Client: Which surface of the target does my nanobody cover?

Consultant: A mostly helical face of a GRIP domain-containing protein from Saliceae, with hydrophobic side chains flanked by charged ones and an adjoining loop. All structures and binding effects here are predictions, so they may be mistaken.

Client: The target sequence is: MKRIRADMVKINEGQERIRAGQKEVREKFEEISIETAKLKEETNIISKQSAANQVRLDLMFQIVKARSENDAPKDAALTQILRALIFGEAEPELKQAPSGEARTRLIN

My starting nanobody is: QVQLQESGGGLVQAGGSLRLSCAASRSISSFLLMNWYRQPPGMQRELVATITRSDIIYYADSVKGRFTISRDRARNTVYLQMNSLKPEDTGVYYCNAVESSGRGGGFLAYWGQGTQVTVSS

Folding the sequences together gives this model.
Amino acid sequence: MKRIRADMVKINEGQERIRAGQKEVREKFEEISIETAKLKEETNIISKQSAANQVRLDLMFQIVKARSENDAPKDAALTQILRALIFGEAEPELKQAPSGEARTRLIN
Amino acid sequence: QVQLQESGGGLVQAGGSLRLSCAASRSISSFLLMNWYRQPPGMQRELVATITRSDIIYYADSVKGRFTISRDRARNTVYLQMNSLKPEDTGVYYCNAVESSGRGGGFLAYWGQGTQVTVSS
């Protein structure tokens, strides 16, 4: 009697469709997981850049306050600190255009 | 990835002293500057002290003469020695470090989780 074999074929085909659907879901989940990790990293970098901008603004606010109070020593110290940020604590030699200071140094 | 961990906070009587530490997971010589901030209860975070890589130092007026920022490069640690503490010094103290982001010309800053300082009158 062939009916038992026909039922087994139908069961196997149903199982294969279920497995295919499960594989597709797993693949989509993996894709989403990868994109989520990328987004998290981009957000982390932006957060750290924002934190650095806030520090720069805090220093600028203190410079303005020092000038309004005529506190020249504080203004000078804060200005040096802000320059360290802007120029990344430049090398011992100043990063300037060679025209002006080169003439002063007698552009020999 | 940089991690900063503050320690040394606690409860102290007015006139007392505390020393805060900020341990870094990377060499502190790589940072352009390191800061201490504090956040008093119900107020915004405020800059307390700054030290640059070349030892240029700033203090807020409210702490000048009482607080001293320093560092130990061998231990990758920045300190805040706080003397003559006042109730107004109460708050969460945060360590902050700033570095160049590389060839892009931008900057990155990192915050610690903070340490509570409470000064009772």

Numbering runs sequentially along each chain, without an antibody scheme. Binder Thr50, in CDR2, rests on target Ile81. Is T50L a good or bad idea?

Consultant: Bad idea; predicted binding drops. Leucine keeps target Ile81 and reaches Leu59, so the contacts don't explain the loss.

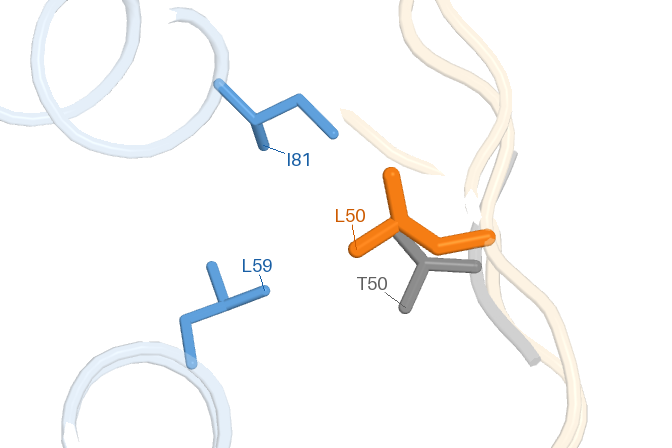
T50L beside target Leu59 and Ile81, with the old side chain gray, the new orange and target residues blue. These views use one predicted model apiece and draw its polar contacts as dashes; the discussion ignores those that don't recur across predictions.

Client: Binder Asn96, in CDR3, grazes target Val55. Does binding go down after N96M?

Consultant: Yes, predicted binding falls sharply, and no reliable pose emerges. There may be little room for a longer side chain.

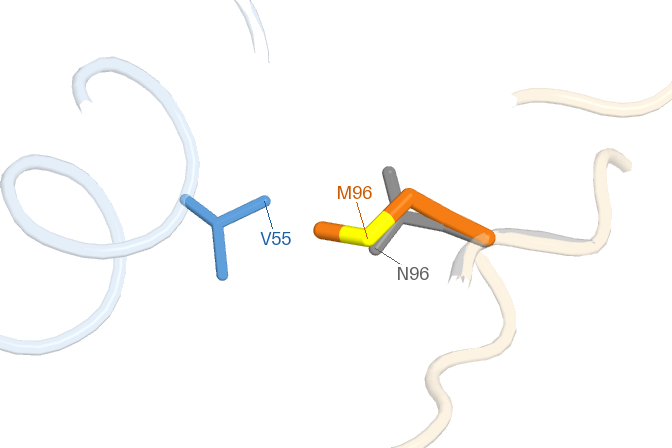
N96M overlaid on the earlier pose, near target Val55.

Client: Binder Leu33, in CDR1, touches target Leu85, and binder Thr52, in CDR2, touches target Ile81. Should L33M+T52R enhance or reduce affinity?

Consultant: It is expected to reduce it. Methionine adds target Ile81 and Ala84, while arginine trades Ile81 for Ala84 and a salt bridge to Glu89. However, binder framework Tyr37 loses its hydrogen bond to target Asp58, so the longer pair may shift the fit.

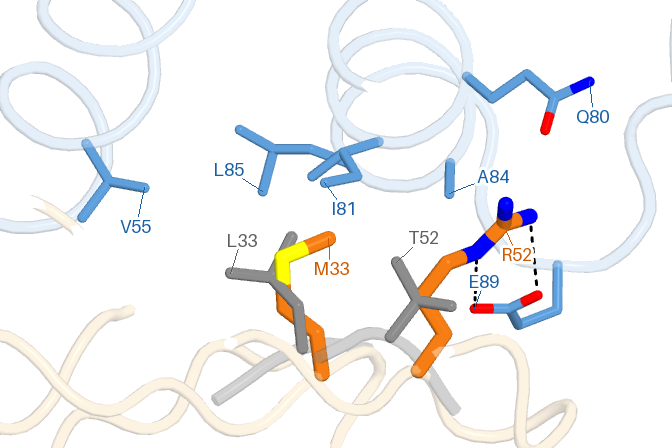
L33M+T52R with target Ile81, Ala84, Leu85 and Glu89.

Client: Binder Leu33 sits on target Leu85, while binder Ser54, in CDR2, has no steady partner. Would L33Y+S54T be a gain or a loss?

Consultant: A large predicted loss, with no dependable pose. Tyrosine may crowd the helix, but neither swap is isolated.

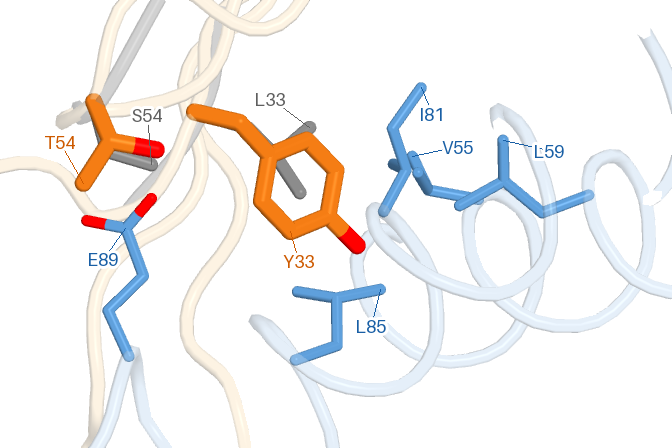
L33Y+S54T overlaid on the earlier pose, near target Ile81, Leu85 and Glu89.

Client: Take that free Ser54 together with binder Tyr110, which lies against target Lys48 from CDR3. S54T+Y110V: good idea or bad?

Consultant: Bad; modelled binding plunges and the pose is uncertain. Valine may cover the lysine's carbon chain poorly, though S54T, shared with the previous step, could be responsible.

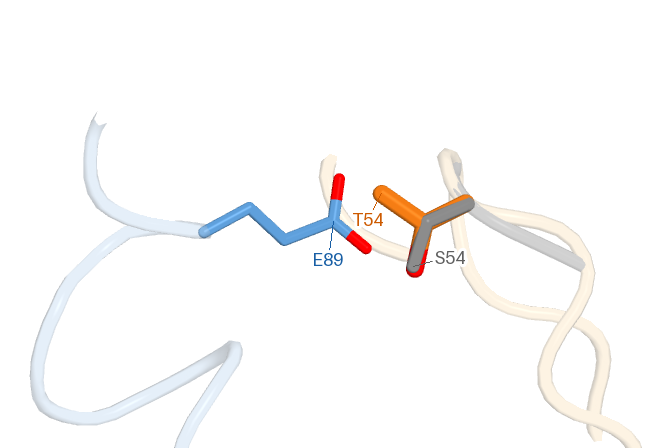
S54T overlaid on the earlier pose, near target Glu89.

Client: Binder Tyr58, in CDR2, hydrogen-bonds to target Gln62 and touches Lys74, Leu78 and Ile81. Binder Ala109, in CDR3, meets target Ala51 and Ala52 and bonds backbone to backbone with Lys48. Does Y58I+A109F lower binding?

Consultant: Yes, steeply in the prediction, leaving no trustworthy pose. Isoleucine lacks the hydroxyl and phenylalanine probably needs too much space; either could matter.

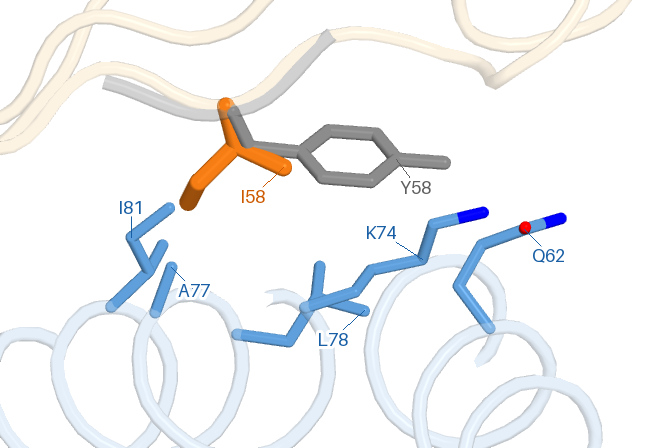
Y58I overlaid on the earlier pose, among target Gln62, Lys74, Leu78 and Ile81.

Client: In CDR3, binder Leu108 contacts target Lys48 and Gln49, and binder Tyr110 shares that lysine. Is L108Q+Y110K enhancing or reducing?

Consultant: Expected to be strongly reducing, without a convincing pose. Plausibly the pair gives up hydrophobic cover while setting a positive charge beside target Lys48.

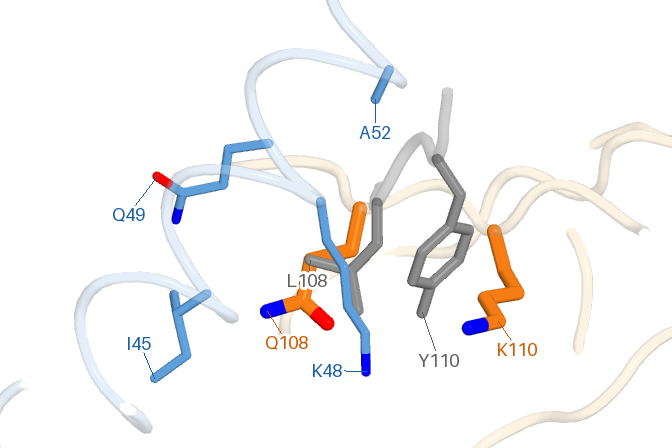
L108Q+Y110K with target Ile45, Lys48, Gln49 and Ala52.

Client: Binder Arg53, in CDR2, forms a salt bridge with target Glu89. Is R53Y a gain or a loss?

Consultant: A heavy computed loss, and the pose becomes unreliable. Tyrosine cannot supply the charge, which suggests this pairing anchors the loop.

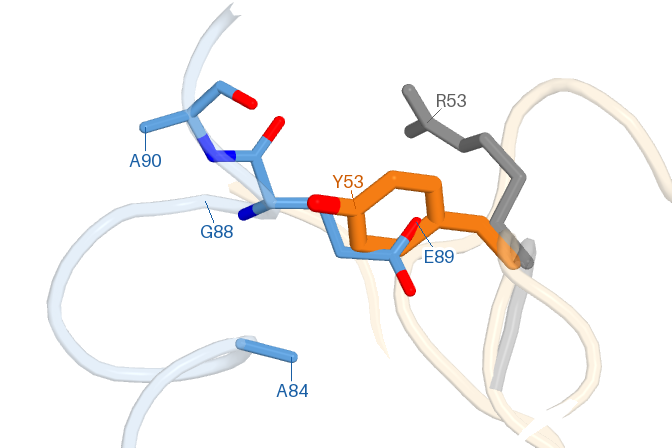
R53Y overlaid on the earlier pose, near target Gly88 and Glu89.

Client: Binder Ser100, in CDR3, has no lasting target contact. Is S100R a good idea?

Consultant: Good idea; predicted affinity rises, and this becomes the working design. Arginine hydrogen-bonds to the backbone of target Ile86 and Phe87. They end a helix, where exposed carbonyls likely welcome a long, positive donor.

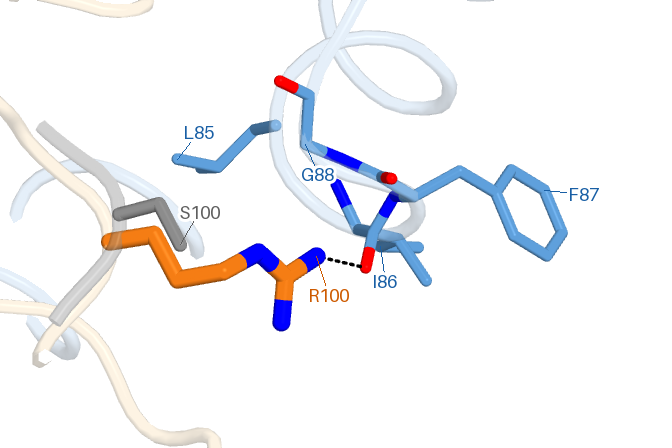
S100R with target Leu85, Ile86, Phe87 and Gly88.

Client: Binder Asp55, in CDR2, brushes target Thr104 and Arg105, and binder Arg100 has those backbone bonds. Does binding fall after D55G+R100S?

Consultant: Yes, it is predicted to fall, so the working design stays. Neither new residue holds a steady contact. Undoing the previous gain probably explains this, leaving glycine's effect unclear.

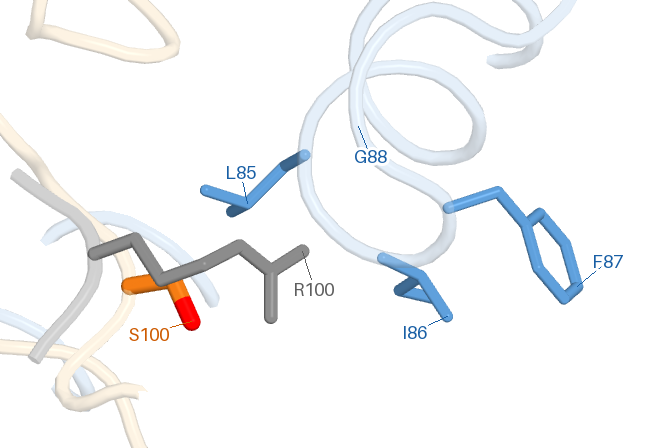
R100S near target Ile86 and Phe87.

Client: Binder Leu32, in CDR1, now touches target Leu85, and binder Arg100 still grips the helix end. Would L32Y+R100D enhance or reduce affinity?

Consultant: A marked reduction is expected. Tyrosine lies on target Gly88 instead, aspartate finds no partner, and binder Tyr58 loses packing against target Gln62. A negative charge probably suits those carbonyls poorly, though tyrosine may contribute.

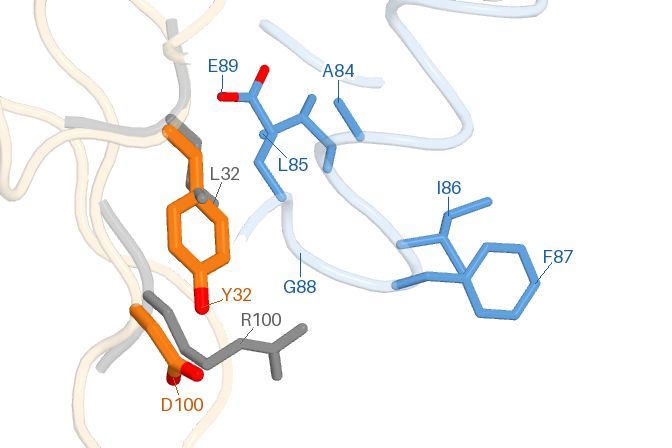
L32Y+R100D with target Leu85, Ile86, Phe87 and Gly88.

Client: Back at binder Asn96, which skims target Val55, is N96W a gain or a loss?

Consultant: A severe predicted loss, with no credible pose. As with methionine, a bulkier hydrophobic residue seems not to fit.

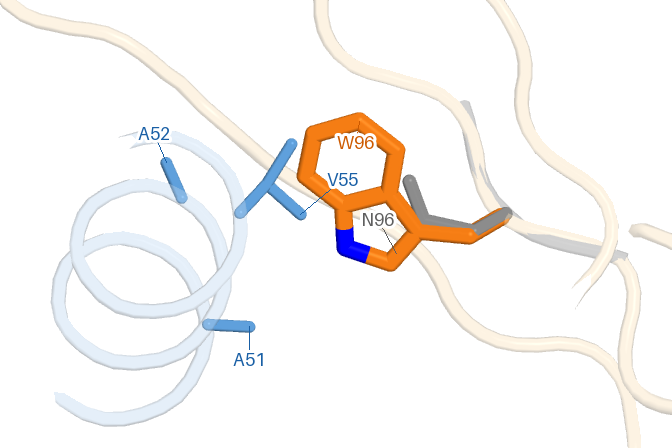
N96W overlaid on the earlier pose, near target Ala51, Ala52 and Val55.

Client: Binder Ser54 now just brushes target Arg105, and binder Phe107, in CDR3, rests on target Leu85 and Ile86. S54K+F107R: good idea or bad?

Consultant: Good; computed affinity rises, and both swaps join the working design. Lysine lies against target Glu89, while arginine keeps touching Leu85 and hydrogen-bonds to the backbone of Leu85 and Ile86. Binder Leu32 slips off target Leu85, and binder Tyr37 off target Val55. Both new side chains seem suited to this electron-rich corner, but their shares can't be separated.

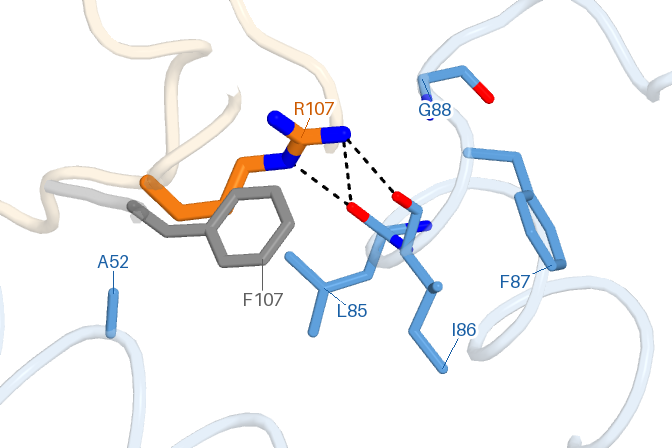
F107R with target Leu85, Ile86 and Phe87.

Client: Binder Lys54 meets target Glu89, and binder Asn96 remains at the edge of target Val55. Does binding decline after K54Y+N96I?

Consultant: Yes, drastically in the prediction, with no settled pose. Every hydrophobic replacement for binder Asn96 has fared badly, so its polarity or shape may matter, although losing the lysine could also hurt.

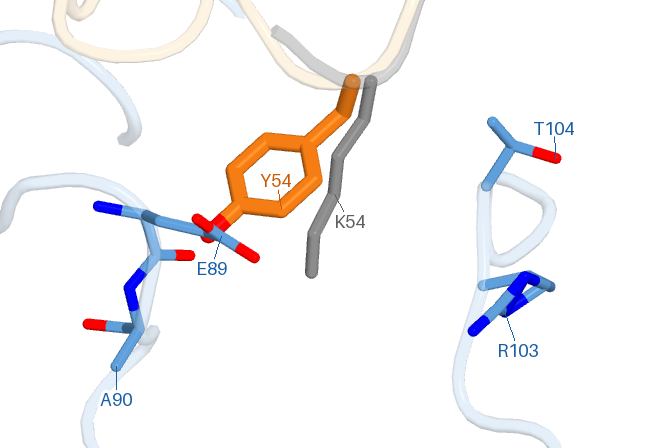
K54Y overlaid on the earlier pose, near target Glu89, Arg103 and Thr104.

Client: Binder Arg107 touches target Leu85 and bonds to the backbone there and at Ile86. Is R107N enhancing or reducing?

Consultant: Expected to be neither, and the working design keeps arginine. Asparagine retains the bond to target Leu85, binder Arg100 picks up target Ile86, and the packing lost by binder Leu32 and Tyr37 returns. Hydrogen bonding may matter more here than charge.

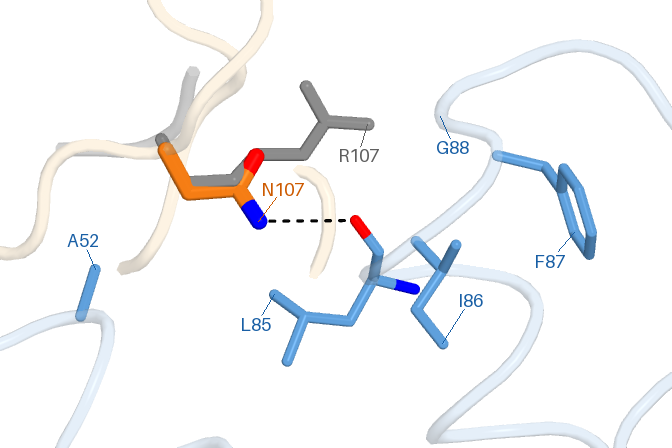
R107N with target Leu85, Ile86 and Phe87.

Client: Binder Ala109 sits against target Ala51 and Ala52, with its backbone bonded to Lys48. Would A109E be a gain or a loss?

Consultant: A large modelled loss, with no reliable pose. Despite the nearby lysine, this spot probably has room only for something small, consistent with the earlier phenylalanine variant.

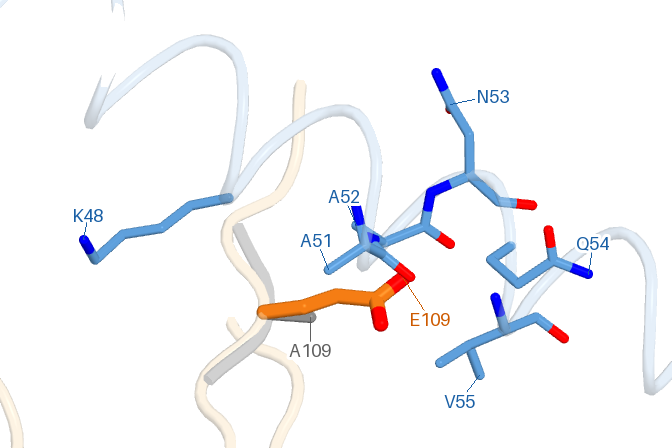
A109E overlaid on the earlier pose, near target Lys48, Ala51 and Ala52.

Client: Which design comes out best?

Consultant: The one carrying S54K+S100R+F107R, predicted to be far better than the start, with moderate confidence in its interface: QVQLQESGGGLVQAGGSLRLSCAASRSISSFLLMNWYRQPPGMQRELVATITRKDIIYYADSVKGRFTISRDRARNTVYLQMNSLKPEDTGVYYCNAVERSGRGGGRLAYWGQGTQVTVSS

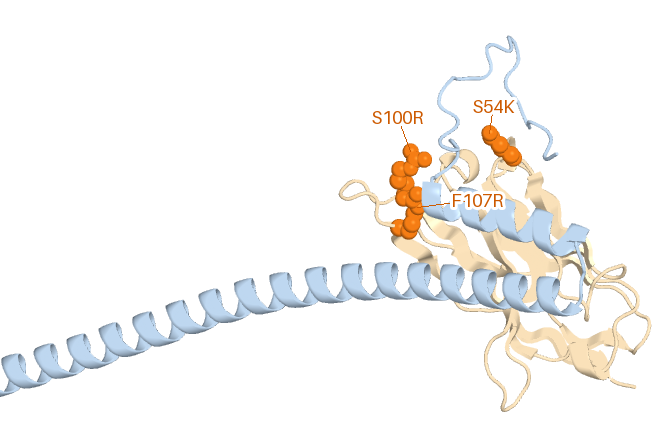
The final complex, target pale blue and binder pale orange, with side chains changed from the start as orange spheres.

Client: So what does this target want from a binder?

Consultant: The predictions favor hydrogen-bond donors at the helix end spanning target Leu85 to Phe87: arginine or asparagine at binder 107, and arginine at binder 100, although the latter shows no steady contact in the final model. Target Glu89 favors positive neighbors, binder Arg53 and possibly Lys54.

They also favor keeping the existing packing: binder Leu33 and Val98 on target Leu85, binder Thr50, Thr52 and Ile56 on target Ile81, and binder Leu108 and Tyr110 on target Lys48. Binder Tyr37 and Tyr58 supply hydrogen bonds to target Asp58 and Gln62, respectively.

They disfavor hydrophobic replacements for binder Asn96, enlarging binder Ala109, removing the charge of binder Arg53, and probably an acid at binder 100. Extra contacts alone don't ensure better predicted binding.